# Design review: a nanobody against a Kribbella DUF2188 protein

A tryptophan projects from a helix of the target, a DUF2188 domain-containing protein from Kribbella, offering a broad aromatic face and a ring NH that can donate a hydrogen bond. The binder is a 126-residue nanobody, numbered sequentially along its chain rather than by an antibody scheme. All structures and effects on binding are computed from a model's assessment of the interface, not measured.

Target sequence: MDARDVETFWDGAWMTRRVGCVEPFSRGGPRLKQICIGAEVARWAGVRHVIRNKDGTVEEINVYSPGPYPSRSPSHRLRPGDDRPS

Starting nanobody: EVQLVESGGGVVQPGGSLRLSCAASGFTFSDYPMHWVRQAPGKGPEWVSSIFYSGFLTLYADSVKGRFTISRDNSKNTLYLQMNSLRPEDTALYYCARTRVYTNAYDFNKIEFDYSSQGTLVTVSS

Co-folded model of the target and the binder:
Amino acid sequence: MDARDVETFWDGAWMTRRVGCVEPFSRGGPRLKQICIGAEVARWAGVRHVIRNKDGTVEEINVYSPGPYPSRSPSHRLRPGDDRPS
Amino acid sequence: EVQLVESGGGVVQPGGSLRLSCAASGFTFSDYPMHWVRQAPGKGPEWVSSIFYSGFLTLYADSVKGRFTISRDNSKNTLYLQMNSLRPEDTALYYCARTRVYTNAYDFNKIEFDYSSQGTLVTVSS
Repeated sequence: MDARDVETFWDGAWMTRRVGCVEPFSRGGPRLKQICIGAEVARWAGVRHVIRNKDGTVEEINVYSPGPYPSRSPSHRLRPGDDRPS
Repeated sequence: EVQLVESGGGVVQPGGSLRLSCAASGFTFSDYPMHWVRQAPGKGPEWVSSIFYSGFLTLYADSVKGRFTISRDNSKNTLYLQMNSLRPEDTALYYCARTRVYTNAYDFNKIEFDYSSQGTLVTVSS
């Protein structure tokens, strides 16, 4: 994982952080809210958004292109043990 | 072509409220995080608040948390700052700013801006 990537995870609450930072930049509320927040930061920075299950395993990785024009959607999605694109 | 035009500044007493607006044009407003920055007389710029695309993520400087609320209306291309419980130290020129689209910043308070408005003066005095 790159330190610039974004991670949404559970640690007593749903949280979102940059992988290289110990402190989350957002916490609390439903998982979907934190996923949306993580997607927006990952889109802005052109990095990956790693979404974890409560047990810490990876559910999904959304990759955003760092090119000259940001996309509102990830360029592709990766899921452990699943080769279906989203 | 990119234009950011702010309004709503003025003179208020301590404890008062003001609502600043920033009208955006010349770009797709909903595709950009937006920010408020202030500059007090004789001081450098101070980041105040940021809001991301949907408005779900809002960030505030410690000096304004609990008193200021950033919001946006993407259908009207307008950014807002509601300032409550104003104090004399909030006296400053306030301006809105747009984030550069491509950034490797790890730290939100180090976000680089590519366009900013000219500013509206807020004076808090008894």

At the start, binder Pro33, Phe52, Tyr53 and several residues of the long CDR3 loop surround that tryptophan, Trp44. On the same helix, target Glu40 hydrogen-bonds to binder Ser54, and target Arg43 pairs with binder Asp31.

## Candidate 1: N104G

Binder Asn104 hydrogen-bonds to target Arg4. With glycine in its place, predicted affinity is lower than for the starting design. No reliable pose emerges, so loss of that bond is only a plausible cause.

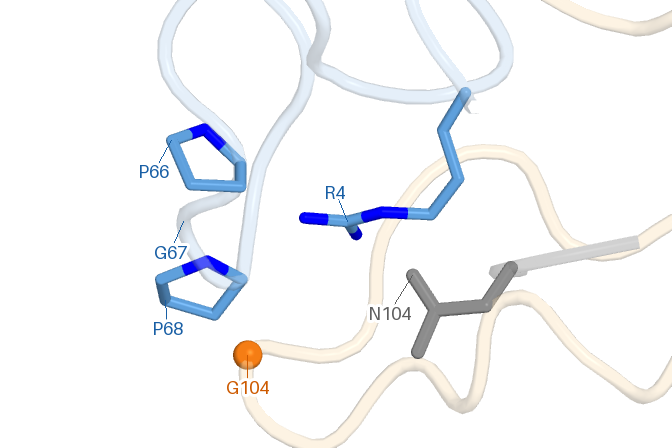
N104G is overlaid on the earlier pose near target Arg4 and Pro66 to Pro68, with the old side chain gray, the new residue orange and the target blue. Throughout, dashed lines are the polar contacts of just the one model drawn; a bond that most other predictions lack is treated as absent in the text.

## Candidate 2: T28R/S54G/Y102N

Binder Thr28 grazes target Arg72, Ser54 bonds to target Glu40 through backbone and side chain, and Tyr102 rests on target Gly67 and Pro68. This candidate ranks far worse than the start. Its placement is uncertain; losing the serine hydroxyl may matter, but the replacements cannot be separated.

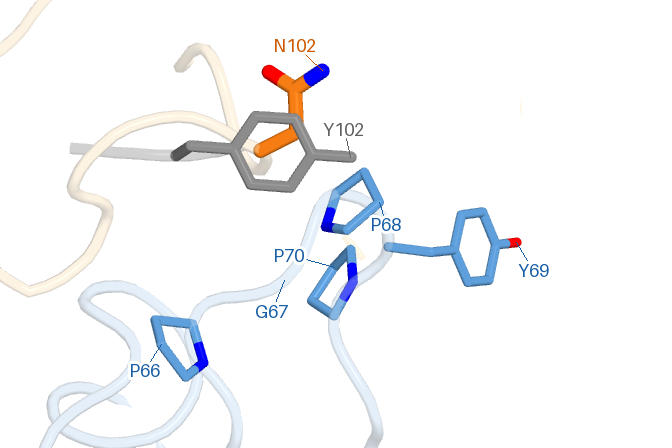
Y102N is overlaid on the earlier pose beside target Pro66 to Pro70.

## Candidate 3: L57F/R100P/A105T

Binder Leu57 lies against target Phe25 and Ile37, while Arg100 skims target Trp44. Binder Ala105 touches Trp44 too, and its backbone bonds to target Arg18. Together the replacements are expected to reduce affinity. Phe57 adds target Val41 and binder Tyr106 reaches Arg18, but Thr105 loses the backbone bond. A branched threonine or rigid proline may distort CDR3.

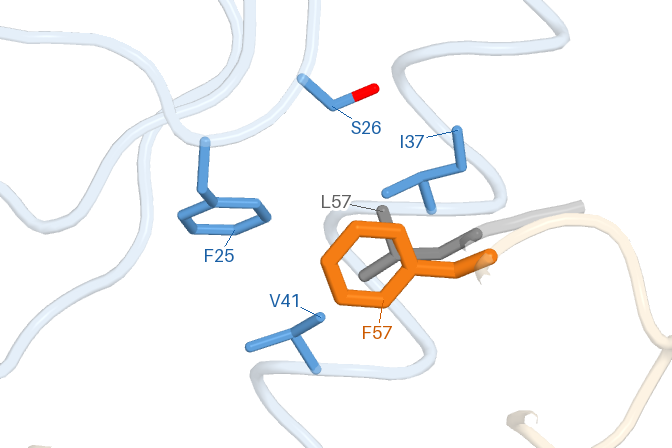
L57F is shown with target Phe25, Ser26, Ile37 and Val41.

## Candidate 4: P33V/A105S/Y106W

Binder Pro33 and Ala105 contact target Trp44, Ala105 also bonds to target Arg18, and Tyr106 leans on target Ala3 and Arg4. Predicted affinity is far higher, making this the running best.

Val33 stays on Trp44, and Ser105 only brushes Arg18. Trp106 spans target Arg18, Phe25 and Val41, taking over the last two from binder Phe108. Target Trp44 gains a hydrogen bond from binder Thr99 and contact with binder Tyr102. The larger indole plausibly fills the space between the target's strands and helix, though the gain belongs to the set.

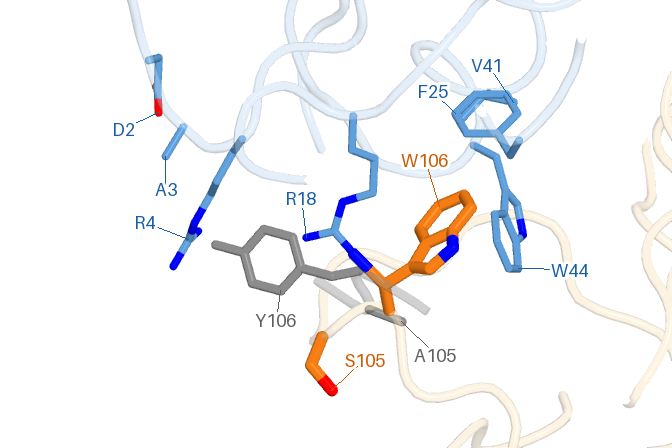
Y106W and A105S appear with target residues including Arg4, Arg18, Phe25, Val41 and Trp44.

## Candidate 5: D31W/L59M/T99Y

Binder Asp31 forms salt bridges with target Arg43 and Arg72, Leu59 lightly touches target Phe25, and Thr99 sits against target Trp44 and bonds to it. The candidate is predicted to bind far worse than the running best. It has no dependable pose, but lost charge pairing and crowding at Trp44 are both possible causes.

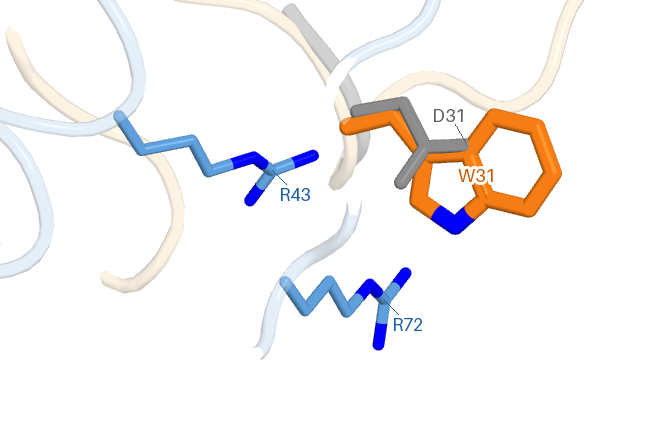
D31W is superimposed on the earlier pose near target Arg43 and Arg72.

## Candidate 6: R100N

In the running best, Arg100 lies along target Tyr69. Asparagine here ranks worse. It keeps that contact and adds a hydrogen bond to the backbone of target Pro68, so the contacts do not explain the decline.

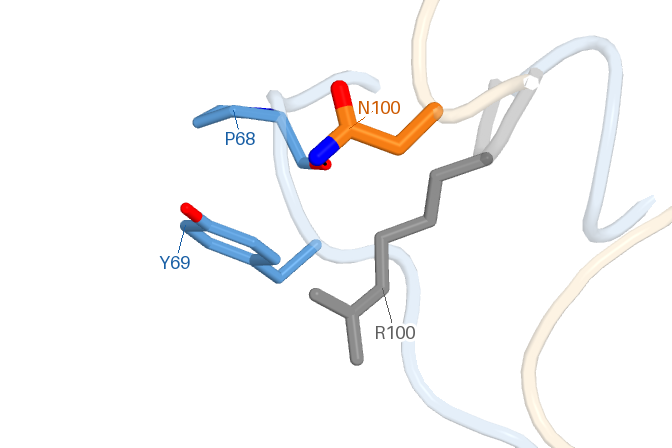
R100N is shown beside target Pro68 and Tyr69.

## Candidate 7: N104G

Binder Asn104 now has no stable partner on the target. Replacing it with glycine is expected to enhance affinity, and this becomes the running best. Gly104 just brushes target Asp2, while binder Thr103 gains a backbone-to-backbone hydrogen bond with that residue. Glycine's flexibility probably lets the loop settle, and unlike in candidate 1, there is no bond to target Arg4 to sacrifice.

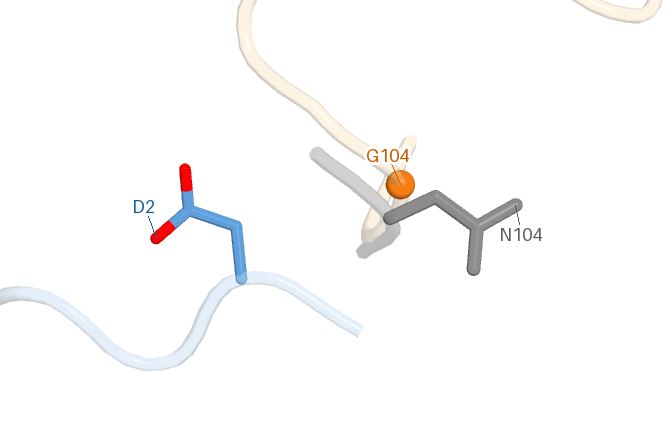
N104G is shown beside target Asp2.

## Candidate 8: S30L/R100I/Y102G

Binder Ser30 hydrogen-bonds to target Arg72, and Arg100 contacts target Tyr69. Binder Tyr102 rests on target Trp44, with a hydrogen bond between their backbones. Predicted affinity is far lower. The complex cannot be modelled confidently; removing the tyrosine ring and two polar side chains may leave the loops poorly anchored.

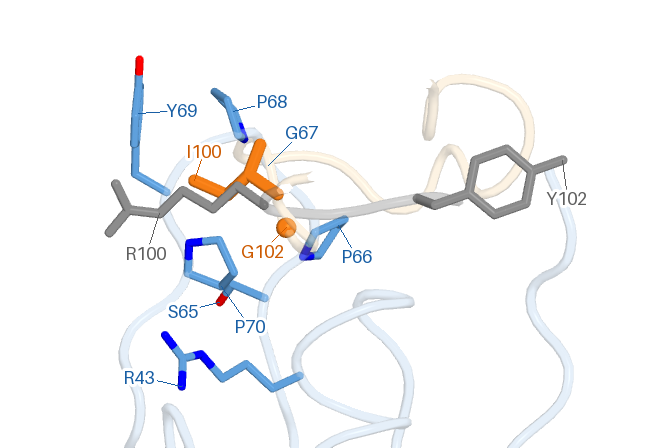
Y102G and R100I are overlaid on the earlier pose near target Arg43 and Ser65 to Pro70.

## Candidate 9: Y53K/V101W/Y102M

Binder Tyr53 covers target Glu40, Arg43 and Trp44, its backbone bonding to Glu40. Binder Val101 meets target Gly67, Pro68 and Pro70, and Tyr102 holds target Trp44. The combination ranks far worse. No clear pose results, possibly because two rings around Trp44 disappear and a positive lysine arrives near Arg43.

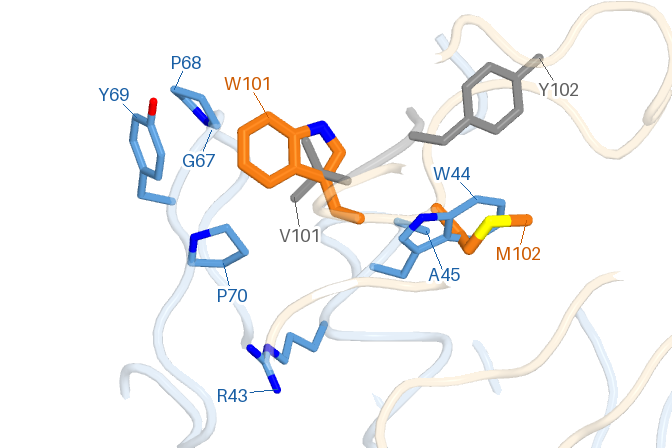
V101W and Y102M are laid onto the earlier pose near target Arg43 to Ala45 and Gly67 to Pro70.

## Candidate 10: I111V

Binder Ile111 presses against target Trp44. Valine, one carbon smaller, is predicted to bind worse. It makes no lasting target contact, binder Thr99 and Tyr102 lose their hydrogen bonds to Trp44, and binder Trp106 leaves target Arg18, which bonds instead to the backbone of binder Gly104. Isoleucine's reach seems to support the surrounding network.

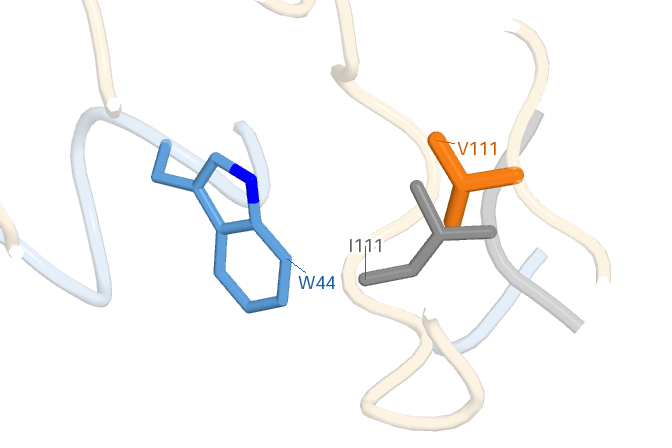
I111V is shown with target Trp44.

## Candidate 11: R100V

Binder Arg100 still rests on target Tyr69. With valine, predicted affinity is far lower, and the binding pose is unresolved. Since asparagine costs less in candidate 6, this loop position may prefer a long polar side chain and cope especially poorly with hydrophobic branching close to the backbone.

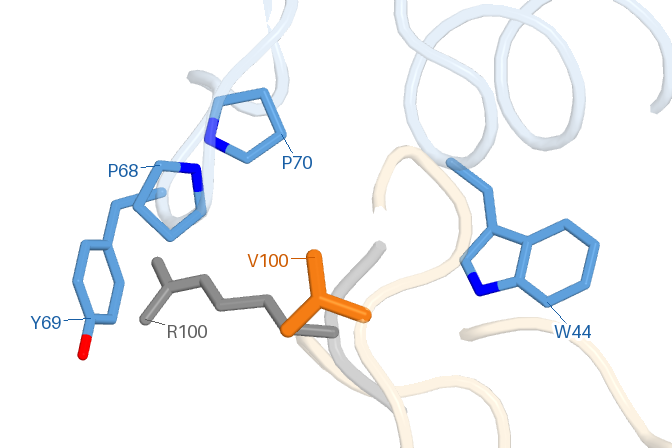
R100V is overlaid on the earlier pose near target Trp44 and Pro68 to Pro70.

## Candidate 12: F56L/V101Y/T103D

Binder Phe56 touches target Cys36 and Ile37, Val101 touches target Gly67, Pro68 and Pro70, and Thr103 shares a backbone bond with target Asp2. The candidate ranks better and carries forward as the running best.

Leu56 retains Ile37, Tyr101 lies on target Arg43 and Trp44, and the Asp103 backbone bonds to target Arg4. Binder Ser30 loses its bond to target Arg72. Trading contacts on the proline-rich stretch for a ring against the helix may help, as may an acid near Arg4, but neither is tested alone.

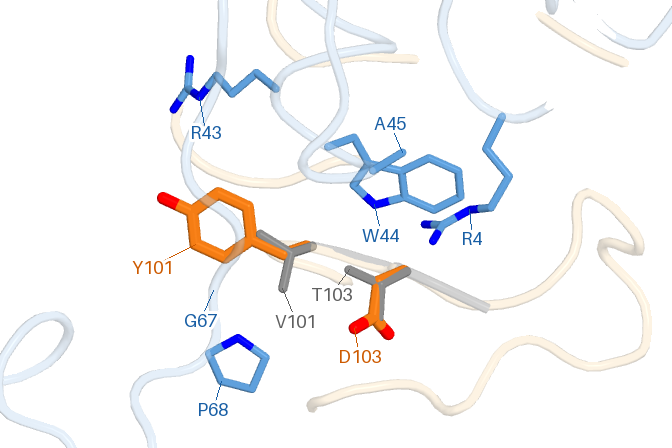
V101Y and T103D appear near target Arg4, Arg43 and Trp44, with the old binder laid onto the new pose.

## Candidate 13: F52Y

Binder Phe52 nestles among target Glu40, Val41 and Trp44. Adding a hydroxyl is expected to reduce affinity sharply. Tyr52 keeps those neighbors and binder His35 and Thr99 gain packing against Trp44, but binder Tyr101 loses target Arg43 and Trp44, and binder Trp106 loses Val41. The polar group probably fits this snug spot poorly and displaces nearby rings.

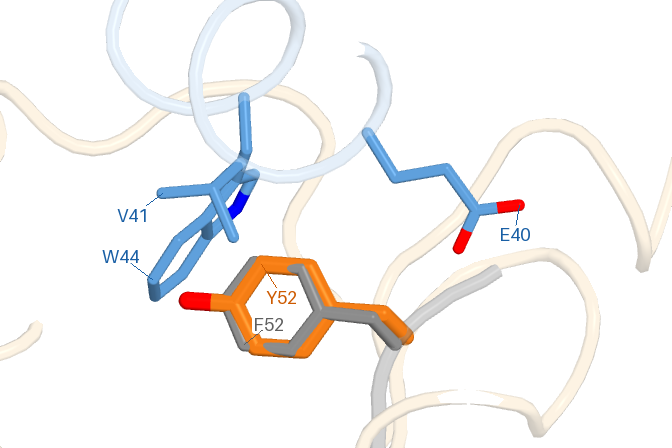
F52Y is shown among target Glu40, Val41 and Trp44.

## Candidate 14: D31S/Y101F/W106K

Binder Asp31 pairs with target Arg43, Tyr101 covers target Arg43 and Trp44, and Trp106 spans target Arg18, Phe25 and Val41. This set is predicted to bind far worse. Ser31 scarcely reaches Arg43, Phe101 shifts to target Ala45, and Lys106 moves to target Cys21. Losing the salt bridge and both aromatic footholds likely outweighs new packing of binder His35 and Thr99 against Trp44.

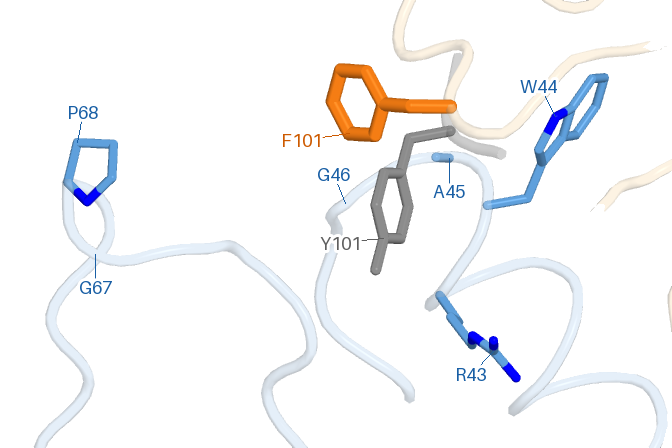
Y101F is shown with target Arg43 to Gly46, Gly67 and Pro68.

## Candidate 15: D31W

Binder Asp31, the salt-bridge partner of target Arg43, is now replaced alone. Predicted affinity is lower. Trp31 finds target Tyr69 and binder Arg100 engages target Pro68, but Arg43 loses both the bridge and its contact with binder Tyr101. The added loop contacts apparently cannot compensate.

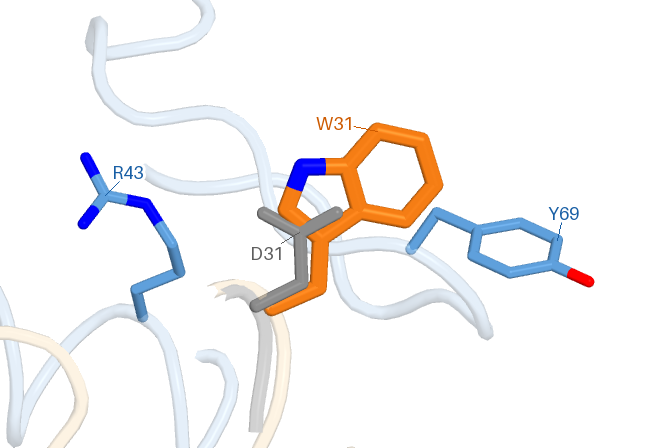
D31W is shown with target Arg43 and Tyr69.

## Candidate 16: W106F

Binder Trp106 bridges target Arg18 and Phe25 on the strands and Val41 on the helix. Phenylalanine ranks worse. It keeps Phe25 and Val41 and picks up target Trp44 but misses Arg18, suggesting that the indole's wider reach to the arginine is useful.

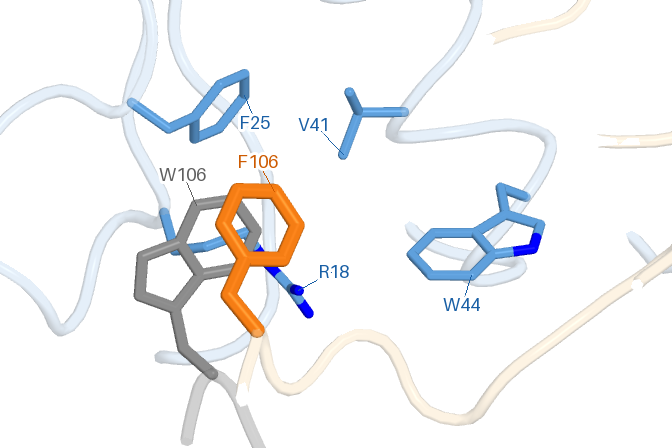
W106F appears among target Arg18, Phe25, Val41 and Trp44.

## Candidate 17: V33A/F52W/R100K

Binder Val33 and Phe52 flank target Trp44, which binder Arg100 now only grazes; Phe52 also meets target Glu40 and Val41. The replacements are expected to reduce affinity. Ala33 and Lys100 hardly touch Trp44, while Trp52 keeps only that partner. Binder Tyr101 loses target Arg43 and gains Pro68, and binder Trp106 adds target Val6. Shrinking one side chain while enlarging its neighbor may spoil the fit along the helix.

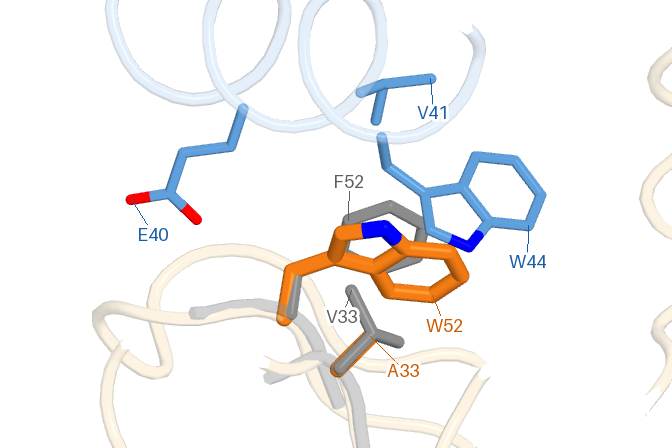
F52W and V33A are shown with target Glu40, Val41 and Trp44.

## Candidate 18: R100L/D103P/W106F

Binder Arg100 skims target Trp44, the Asp103 backbone bonds to target Arg4, and Trp106 covers target Arg18, Phe25 and Val41. The candidate is predicted to bind worse. Leu100 gains target Tyr69 and Pro70, but Pro103 loses the Arg4 bond, Phe106 loses Arg18, and binder Tyr101 leaves target Arg43. W106F ranks worse alone and may account for some of the decline.

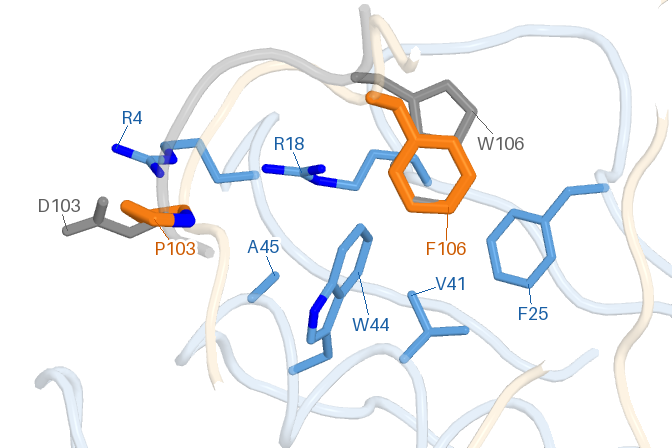
W106F and D103P appear with target Arg4, Arg18, Phe25, Val41, Trp44 and Ala45.

## Candidate 19: V33K/Y102V/D103Y

Binder Val33 and Tyr102 both contact target Trp44, the tyrosine also through a backbone bond, and Asp103 bonds to target Arg4. Predicted affinity is far lower. There is no trustworthy pose to inspect, but placing a charge beside Trp44 while removing a ring could disrupt its hydrophobic surroundings.

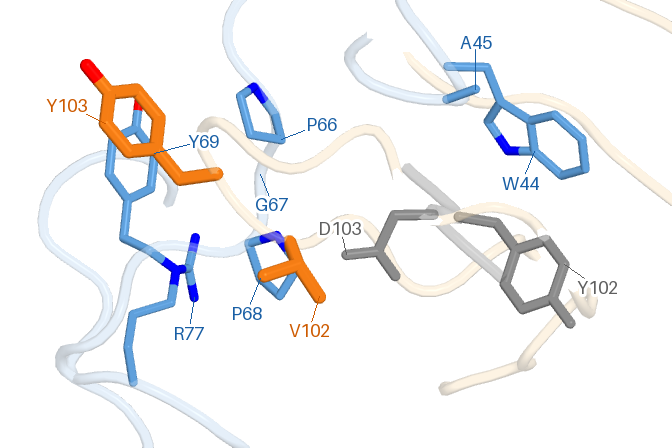
D103Y and Y102V are overlaid on the earlier pose near target Trp44, Ala45, Pro66 to Tyr69 and Arg77.

## The resulting design

Candidate 12 is the overall best, combining P33V/A105S/Y106W, N104G and F56L/V101Y/T103D. It ranks far better than the start, and its interface is predicted with confidence.

Final nanobody: EVQLVESGGGVVQPGGSLRLSCAASGFTFSDYVMHWVRQAPGKGPEWVSSIFYSGLLTLYADSVKGRFTISRDNSKNTLYLQMNSLRPEDTALYYCARTRYYDGSWDFNKIEFDYSSQGTLVTVSS

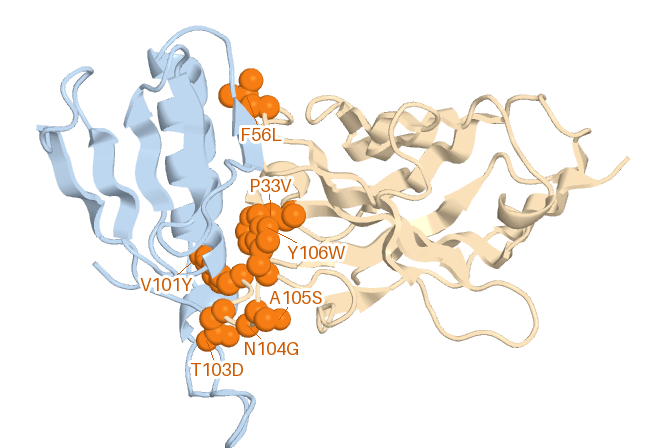
The whole final complex shows the target in pale blue, the binder in pale orange and the side chains that differ from the start as orange spheres.

## What this target wants from a binder

The predictions favor a close hydrophobic enclosure of target Trp44, built from binder Val33, Phe52, Tyr53, Tyr101, Tyr102, Phe108 and Ile111, with hydrogen bonds from Thr99 and the Tyr102 backbone. Single replacements support phenylalanine over tyrosine at binder position 52, isoleucine over valine at 111, and tryptophan over phenylalanine at 106, where the ring spans target Arg18, Phe25 and Val41.

Around that core, the favored design pairs an acid at binder position 31 with target Arg43, offers the Ser54 hydroxyl to target Glu40, and sets leucines at 56 and 57 against target Ile37. In CDR3, arginine at 100 outranks both single replacements tried, while glycine at 104 helps in the setting where asparagine has no partner.

The predictions argue against adding polarity at binder position 52, shortening the side chains at 106 or 111, or giving up target Arg43 for contacts on the target's proline-rich stretch. Lysine at binder positions 33, 53 or 106 and removal of binder Tyr102 also look risky, although these appear only in combinations.